Scientist: The target is acetolactate synthase, possibly just one domain of it: MKLAAALVLAATPALAIDVPSGQPVDLQEVLVDEIGAETWLRFRFTAPQIARDGGHIGHAQAGPDMAFLCDTLVIPYMAQYALAGDMIVISLADRVTEFGAVDPDATQFFEAFRVNGDTCIWEAL

The starting binder is a nanobody, numbered sequentially along its chain: QVQLVESGGGLVQAGGSLRLSCAASGRISGIRVMGWFRQAPGKERDIVAAIVVSSGRAYYADSVKGRFTISRDNAKNTVYLQMNSLKPEDTAVYYCNAVRLNFRVFSKDESWGQGTQVTVSS

Predicted structure:
């Protein structure tokens, strides 16, 4: 049985993998999202330094961070929890946000990937 | 139980090049990521570059992109950092890092080398 959405899968301890930009990131939650015949896994992180107000990390720096998280955290996470998906979506938000809710004050970046073996392949959406 | 030994540091003039090596031994099975960090006096240890063992994909801090190249020799379990166009601000102790992830339990296990000094004079 796959988990539909659960905060119970949030990491403890904080698996603060050092990302290429050096910014702090923390896993907020992992969601299983069924879109048509596809299963999309959404790995939602917080990253305070992307904030429009007070932050300094833009999408150009955050993109490689998200690719790195996919290769280094997401793939092992999927193996440990026996998760499978057709698409991996990694998002960074400057604060905790509810999936699907509009928060005009929050800054959010995301990238999509498909898994090929032990690596993530960037996918344009 | 992973031992990491760095080598290749030294004194070099600005604009020069150095090549760092990091040999991994011991329980190297399951190492997911190897990388380089650096720490200048009075500063925090910062990531420099990382390489994903399975794919060979490399990642870099913005401050070193285009100047540094990380690579890996899988047969020797050795990671290299080629440092070109060195600047005085690159002066630091450079540390090799290896990260293992446990597929049965979601956990991170890091190993660090002793560090190698890089000094770039103007």
């Amino acid at each position: 049985m796959k988990l539909a959405a659960a905060l119970v899968l949030a990491a403890t301890p904080a698996l603060a993998i050092d990302v290429p930009s050096g910014q702090p990131v923390d896993l907020q939650e992992v969601l299983v999202d069924e879109i048509g015949a596809e299963t999309w896994l959404r790995f939602r992180f917080t990253a305070p330094q992307i904030a429009r107000d007070g932050g300094h990390i833009g999408h150009a720096q955050a993109g490689p961070d998200m690719a790195f998280l996919c290769d280094t955290l997401v793939i092992p996470y999927m193996a440990q929890y026996a998760l499978a998906g057709d698409m991996i979506v990694i998002s960074l938000a400057d604060r905790v946000t509810e999936f699907g809710a509009v928060d005009p004050d929050a800054t959010q970046f995301f990238e999509a990937f498909r898994v090929n073996g032990d690596t993530c392949i960037w996918e344009a959406l | 139980q992973v031992q990491l030994v760095e080598s290749g540091g030294g004194l070099v003039q600005a604009g020069g090049s150095l090549r760092l090596s990091c040999a991994a031994s011991g329980r190297i099975s399951g190492i997911r990521v190897m990388g380089w960090f650096r720490q200048a006096p009075g500063k925090e240890r910062d990531i420099v570059a990382a390489i994903v063992v399975s794919s060979g994909r490399a990642y870099y801090a913005d401050s070193v992109k285009g100047r540094f190249t990380i690579s890996r020799d899988n047969a020797k379990n050795t990671v290299y950092l080629q440092m070109n166009s060195l600047k005085p601000e690159d002066t630091a102790v450079y540390y090799c890092n290896a990260v293992r992830l446990n597929f049965r339990v979601f956990s991170k296990d890091e190993s660090w080398g002793q560090g190698t000094q890089v000094t770039v004079s103007s």

Where does it sit?

Colleague: Against a helical face of the target that includes Phe68, Asp71 and Pro76, flanked by a loop around Asp18 and a strand around Cys120. All structures and outcomes here are computed, not measured.

Scientist: Take Arg57→Tyr + Leu101→Phe. The binder's Arg57, in CDR2, forms a salt bridge with target Asp71 and hydrogen-bonds to the Cys120 backbone; Leu101 grazes target Thr72. Is this a better binder?

Colleague: No, it's predicted to be far poorer, with no reliable pose. Losing the salt bridge may explain it, though both changes could contribute.

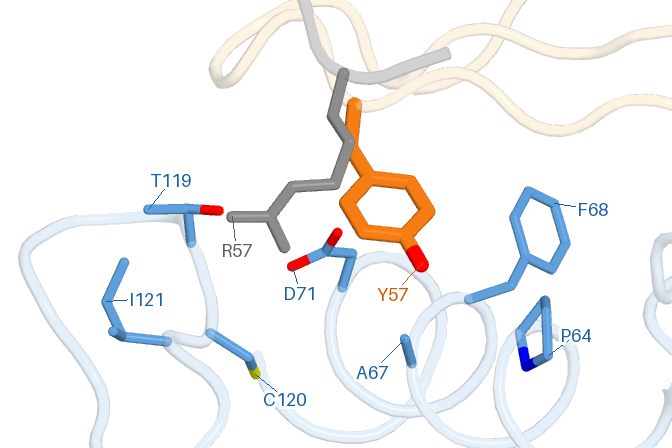
Arg57→Tyr near Asp71 and Cys120, with old side chains gray, new ones orange and target residues blue. In every panel, a dashed line is a polar contact in that particular model; the text follows the consensus of the predictions, so the two can differ.

Scientist: In CDR3, Asn102 has no steady contact and Phe103 rests on target Pro76. Claim: Asn102→Ala + Phe103→Trp beats the running best. Agree?

Colleague: Disagree; predicted binding is much worse, and no convincing complex emerges. Tryptophan may be too bulky there, or Asn102 may support the loop.

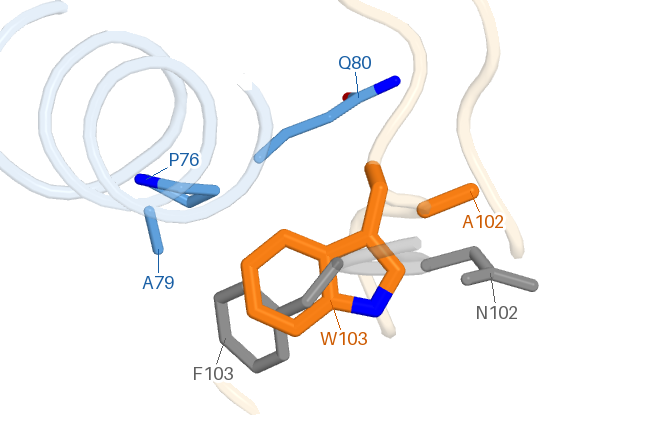
Asn102→Ala + Phe103→Trp near target Pro76 and Gln80.

Scientist: Ser54 lies against target Asp118, and Lys108 hydrogen-bonds to the target's Ala16 backbone. Is the binder improved by Ser54→Asn + Lys108→Leu?

Colleague: It appears not; modelled binding worsens sharply and the placement becomes uncertain. Leucine's side chain cannot donate hydrogen bonds, which may matter.

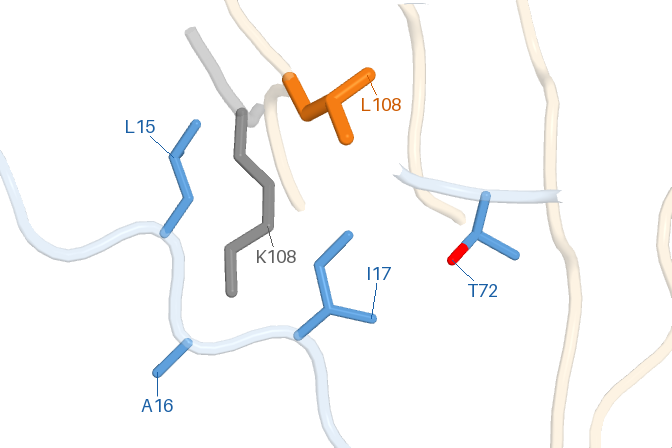
Lys108→Leu near target Ala16 and Ile17.

Scientist: Arg32, in CDR1, hydrogen-bonds to the backbone of target Asp71, whose side chain pairs with Arg57. Does Arg32→Asn + Arg57→Val undermine the running best?

Colleague: Yes, severely, in the prediction. No dependable pose remains, perhaps because Asp71 loses both arginine partners.

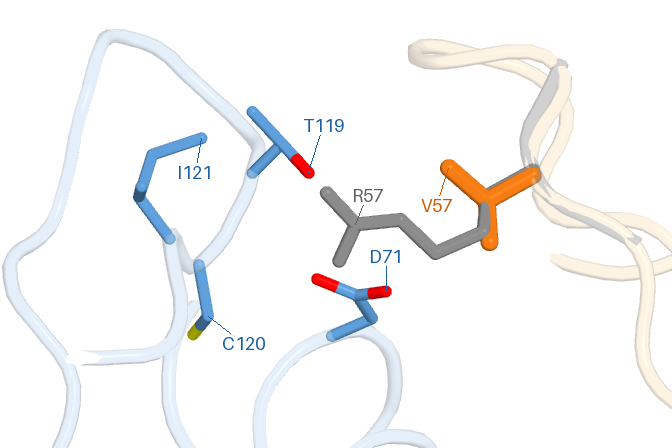
Arg57→Val near target Asp71 and Cys120.

Scientist: Ala50 sits against target Phe68, while Arg57 links Asp71 and Cys120. Is Ala50→Ser + Arg57→Gly a downgrade?

Colleague: Yes, a large predicted downgrade, without a trustworthy pose. Glycine cannot span that gap, and serine adds polarity beside an aromatic ring; either could hurt.

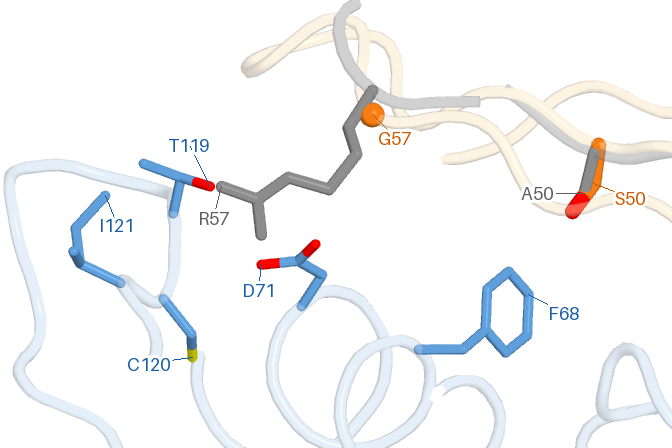
Ala50→Ser + Arg57→Gly near target Phe68 and Asp71.

Scientist: Tyr59 lies against target Pro20, Ala67 and Phe68, hydrogen-bonding to Asp71 and the Ala67 backbone. Leu101 skims Thr72. Does Tyr59→Lys + Leu101→Met outperform the running best?

Colleague: No, it's expected to underperform badly, and its position is unresolved. A charged, flexible lysine probably substitutes poorly for a ring on that nonpolar patch.

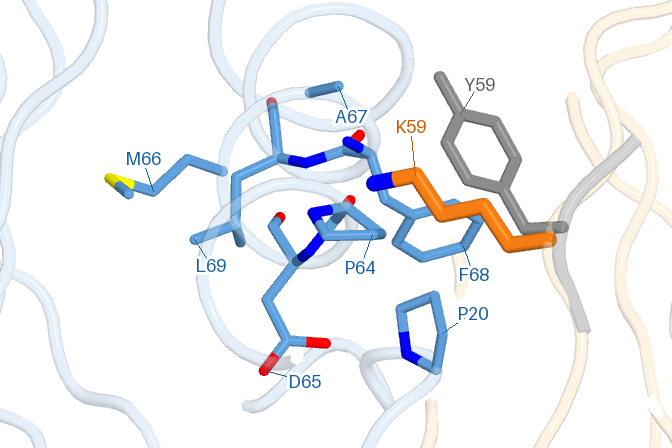
Tyr59→Lys near target Pro20, Ala67 and Phe68.

Scientist: Is Arg57→Pro alone, replacing the side chain that holds target Asp71 and Cys120, a better binder?

Colleague: No, it's predicted to be poorer. The nanobody sits differently, with Pro57 against target Trp122. This single change suggests arginine helps set the original pose, although proline may also distort the backbone.

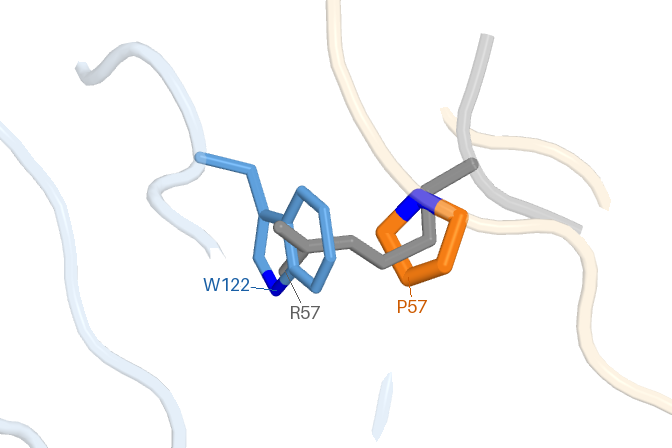
Arg57→Pro near target Trp122.

Scientist: Arg32 bonds to the target's Asp71 backbone and Ser54 touches Asp118. Claim: Arg32→Ala + Ser54→Tyr binds better. Agree?

Colleague: Disagree; it's computed to bind far worse, with no credible placement. Alanine gives up the hydrogen bond, and tyrosine may crowd Asp118.

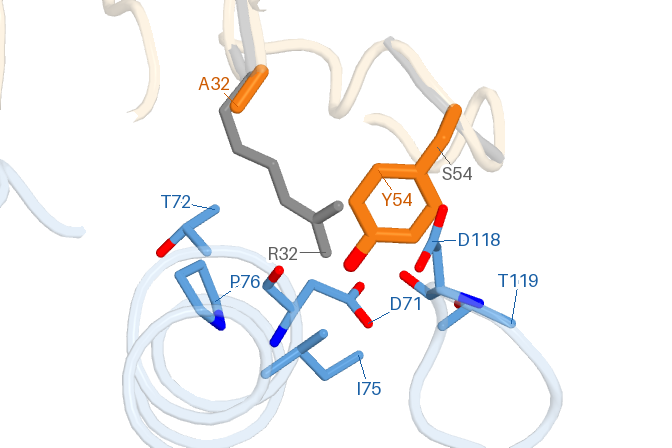
Arg32→Ala + Ser54→Tyr near target Asp71 and Asp118.

Scientist: Arg57 engages target Asp71 and Cys120, and Lys108 the Ala16 backbone. Does Arg57→Asn + Lys108→Phe improve things?

Colleague: It appears not; predicted binding falls steeply and no pose is dependable. Removing two positive charges probably suits this acidic site poorly.

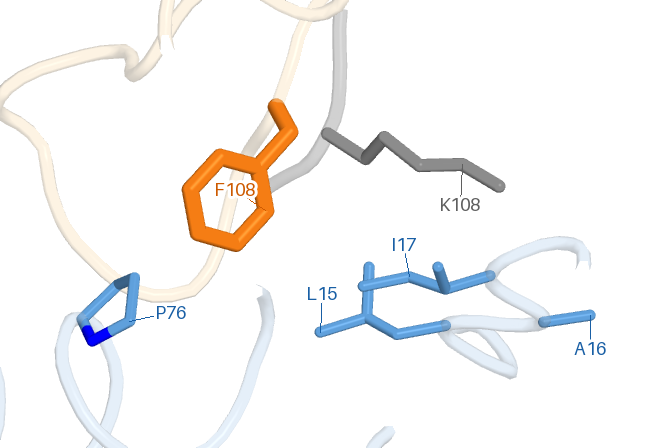
Lys108→Phe near target Leu15 and Ala16.

Scientist: Phe106 lightly touches target Leu15, Tyr77 and Tyr81. Does Arg57→Tyr + Phe106→Tyr, which also replaces Asp71's salt-bridge partner, undermine the running best?

Colleague: Yes, heavily, by prediction, leaving the pose uncertain. Every variant lacking Arg57 has fared worse, so this says little about Tyr106. The starting design remains the running best.

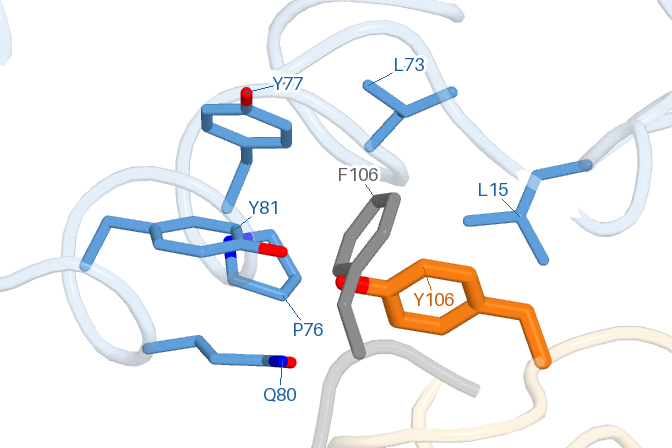
Phe106→Tyr near target Leu15, Tyr77 and Tyr81.

Scientist: Neither Arg100 nor Val105, both in CDR3, steadily touches the target. Is Arg100→Lys + Val105→Tyr a downgrade?

Colleague: No, a predicted upgrade, and both changes carry forward. Lys100 still has no steady contact, Tyr105 brushes target Pro13, and the binder's Lys108 now also rests against Ala16. The loop may settle better, but neither change can be credited alone.

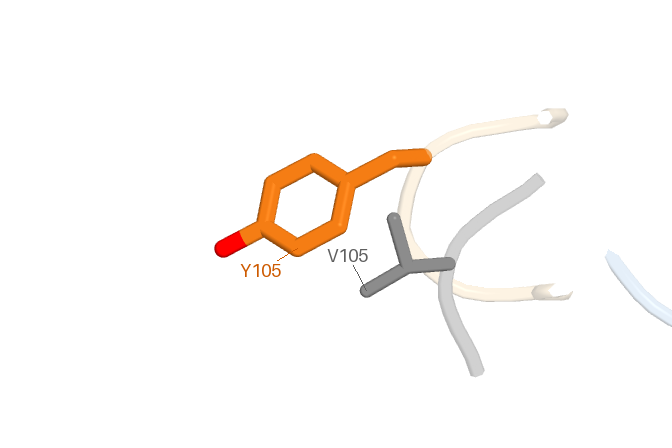
Val105→Tyr, with no target residue near enough to draw.

Scientist: Arg32 now touches target Pro76 as well as the Asp71 backbone, and Val33 lies on Phe68 and Thr72. Does Arg32→Pro + Val33→Glu outperform the new running best?

Colleague: No, it's predicted to underperform greatly, with no reliable pose. Proline forfeits the hydrogen bond, and glutamate brings negative charge to a largely nonpolar spot near Asp71; both are plausible causes.

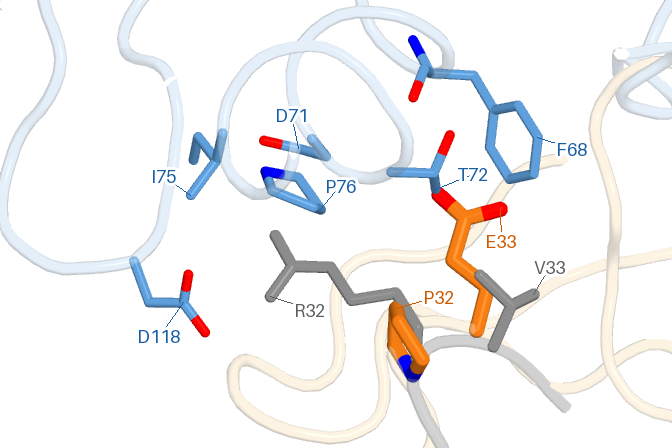
Arg32→Pro + Val33→Glu near target Phe68, Asp71 and Thr72.

Scientist: Arg32→Lys alone keeps the charge of the residue touching target Asp71 and Pro76. Is that a better binder?

Colleague: No, a far poorer one in the model. Lys32 makes no steady contact, and the binder's Asp62 loses its contact with target Gln61. Charge alone seems insufficient; arginine's reach and flat, hydrogen-bonding tip probably matter.

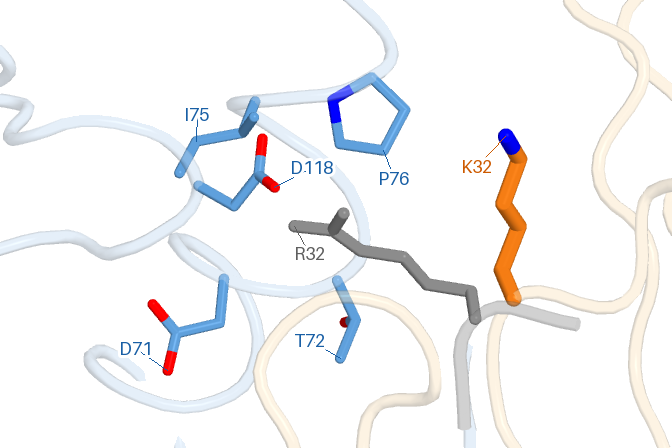
Arg32→Lys near target Asp71 and Pro76.

Scientist: Arg104, in CDR3, has no steady target contact. Claim: Arg104→Lys beats the running best. Agree?

Colleague: Agree, it's predicted to bind better and becomes the running best. Lys104 has no steady partner either, so the contacts don't explain the gain.

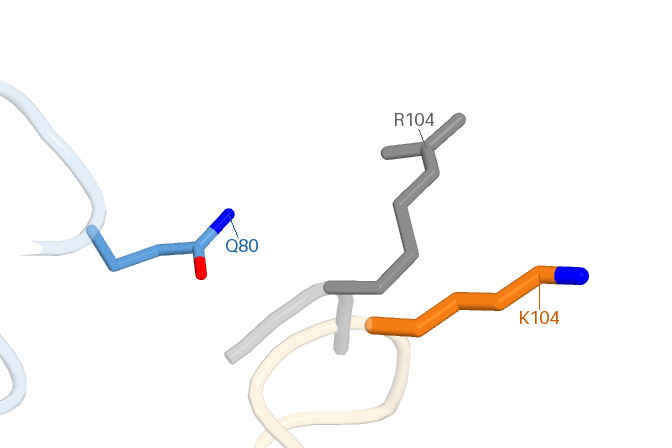
Arg104→Lys near target Gln80.

Scientist: Phe103 now lies against target Pro76, Tyr77 and Gln80, and Phe106 against Leu15, Leu27 and Tyr77. Is the binder improved by Phe103→Leu + Phe106→Pro?

Colleague: It appears not; modelled binding worsens and the pose changes. Leu103 has no steady contact, while Pro106 only grazes target Ala16, Asp18 and Thr72. The smaller side chains probably cannot cover the surface around Tyr77 as the two rings do.

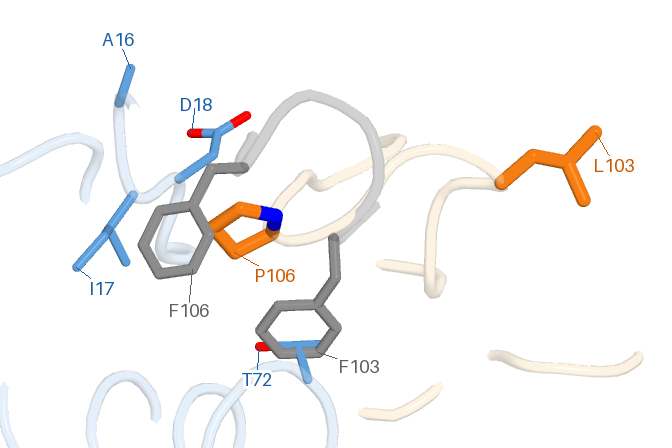
Phe103→Leu + Phe106→Pro, with target Ala16, Asp18 and Thr72.

Scientist: Tyr59 keeps its packing around target Phe68 and its hydrogen bonds to Ala67 and Asp71; Leu101 now touches Ile17. Does Tyr59→Phe + Leu101→Met undermine the running best?

Colleague: No, it's predicted to keep pace, though it isn't carried forward. The pose differs: Phe59 meets target His59, Ala60, Gly63, Pro64 and Glu111, while Met101 meets Phe68, Asp71 and Thr72. New packing may offset the lost hydrogen bonds. Since Met101 also accompanied Lys59, the contrast suggests a ring is preferable at 59, although CDR3 has changed in between.

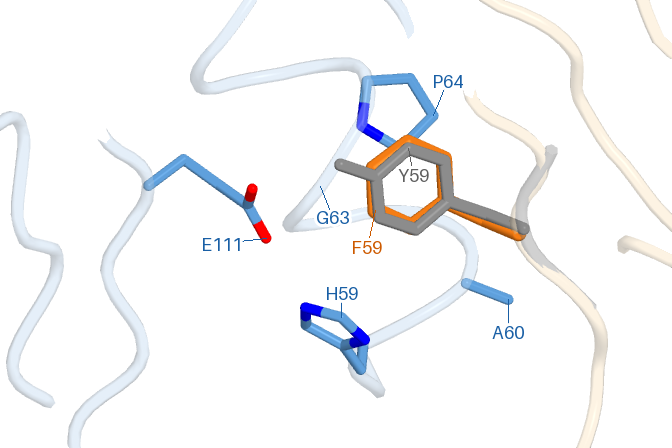
Tyr59→Phe near target His59, Pro64 and Glu111.

Scientist: Phe106 contacts target Leu15, Leu27 and Tyr77, and Ser107 just reaches Leu15. Is Phe106→Trp + Ser107→Thr a downgrade?

Colleague: No, a predicted upgrade, and both changes stay. Trp106 lies against target Thr12, Pro13, Leu15 and Tyr77 and hydrogen-bonds to Tyr81, while Thr107 still only grazes Leu15. The indole's larger surface and hydrogen-bond donor offer a likely reason, though threonine's share isn't isolated.

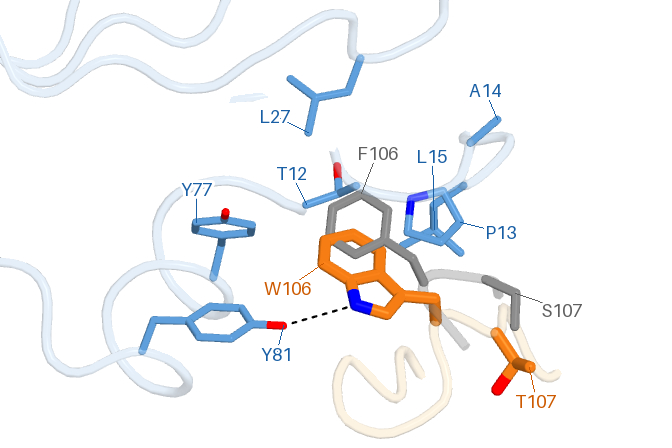
Phe106→Trp + Ser107→Thr near target Pro13, Leu15, Tyr77 and Tyr81.

Scientist: Which design is best overall?

Colleague: The one carrying Arg100→Lys + Arg104→Lys + Val105→Tyr + Phe106→Trp + Ser107→Thr, all in CDR3. It has a confidently modelled interface and is predicted to bind far better than the start: QVQLVESGGGLVQAGGSLRLSCAASGRISGIRVMGWFRQAPGKERDIVAAIVVSSGRAYYADSVKGRFTISRDNAKNTVYLQMNSLKPEDTAVYYCNAVKLNFKYWTKDESWGQGTQVTVSS

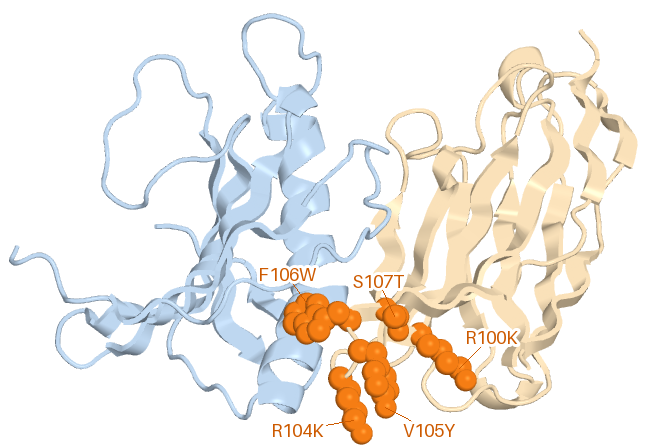
The final complex, with the target pale blue, the binder pale orange and changed side chains as orange spheres.

Scientist: So what does this target want from a binder?

Colleague: The predictions favor arginines at binder positions 32 and 57, holding target Asp71 by its backbone and side chain respectively. Around target Phe68, they favor a ring at 59, with tyrosine in the retained pose, alongside small nonpolar Val33 and Ala50. Framework Phe37 and Ile47, never varied, cover the loop at target Asp18.

In CDR3, they favor aromatic bulk, with Phe103 on target Pro76 and Tyr77, and Trp106 between the Leu15 loop and Tyr81. Lys108 ends up bonding to the target's Ala16 backbone and forming a salt bridge with Asp18. Evidence for these residues, and for positions 33, 50 and 59, comes from paired changes.

Avoid replacing either anchoring arginine, even with lysine at 32, and be wary of charge at 33 or 59, nonpolar residues at 108, or shrinking both CDR3 rings. The predicted gains come from adjusting CDR3 while leaving the grip on Asp71 intact.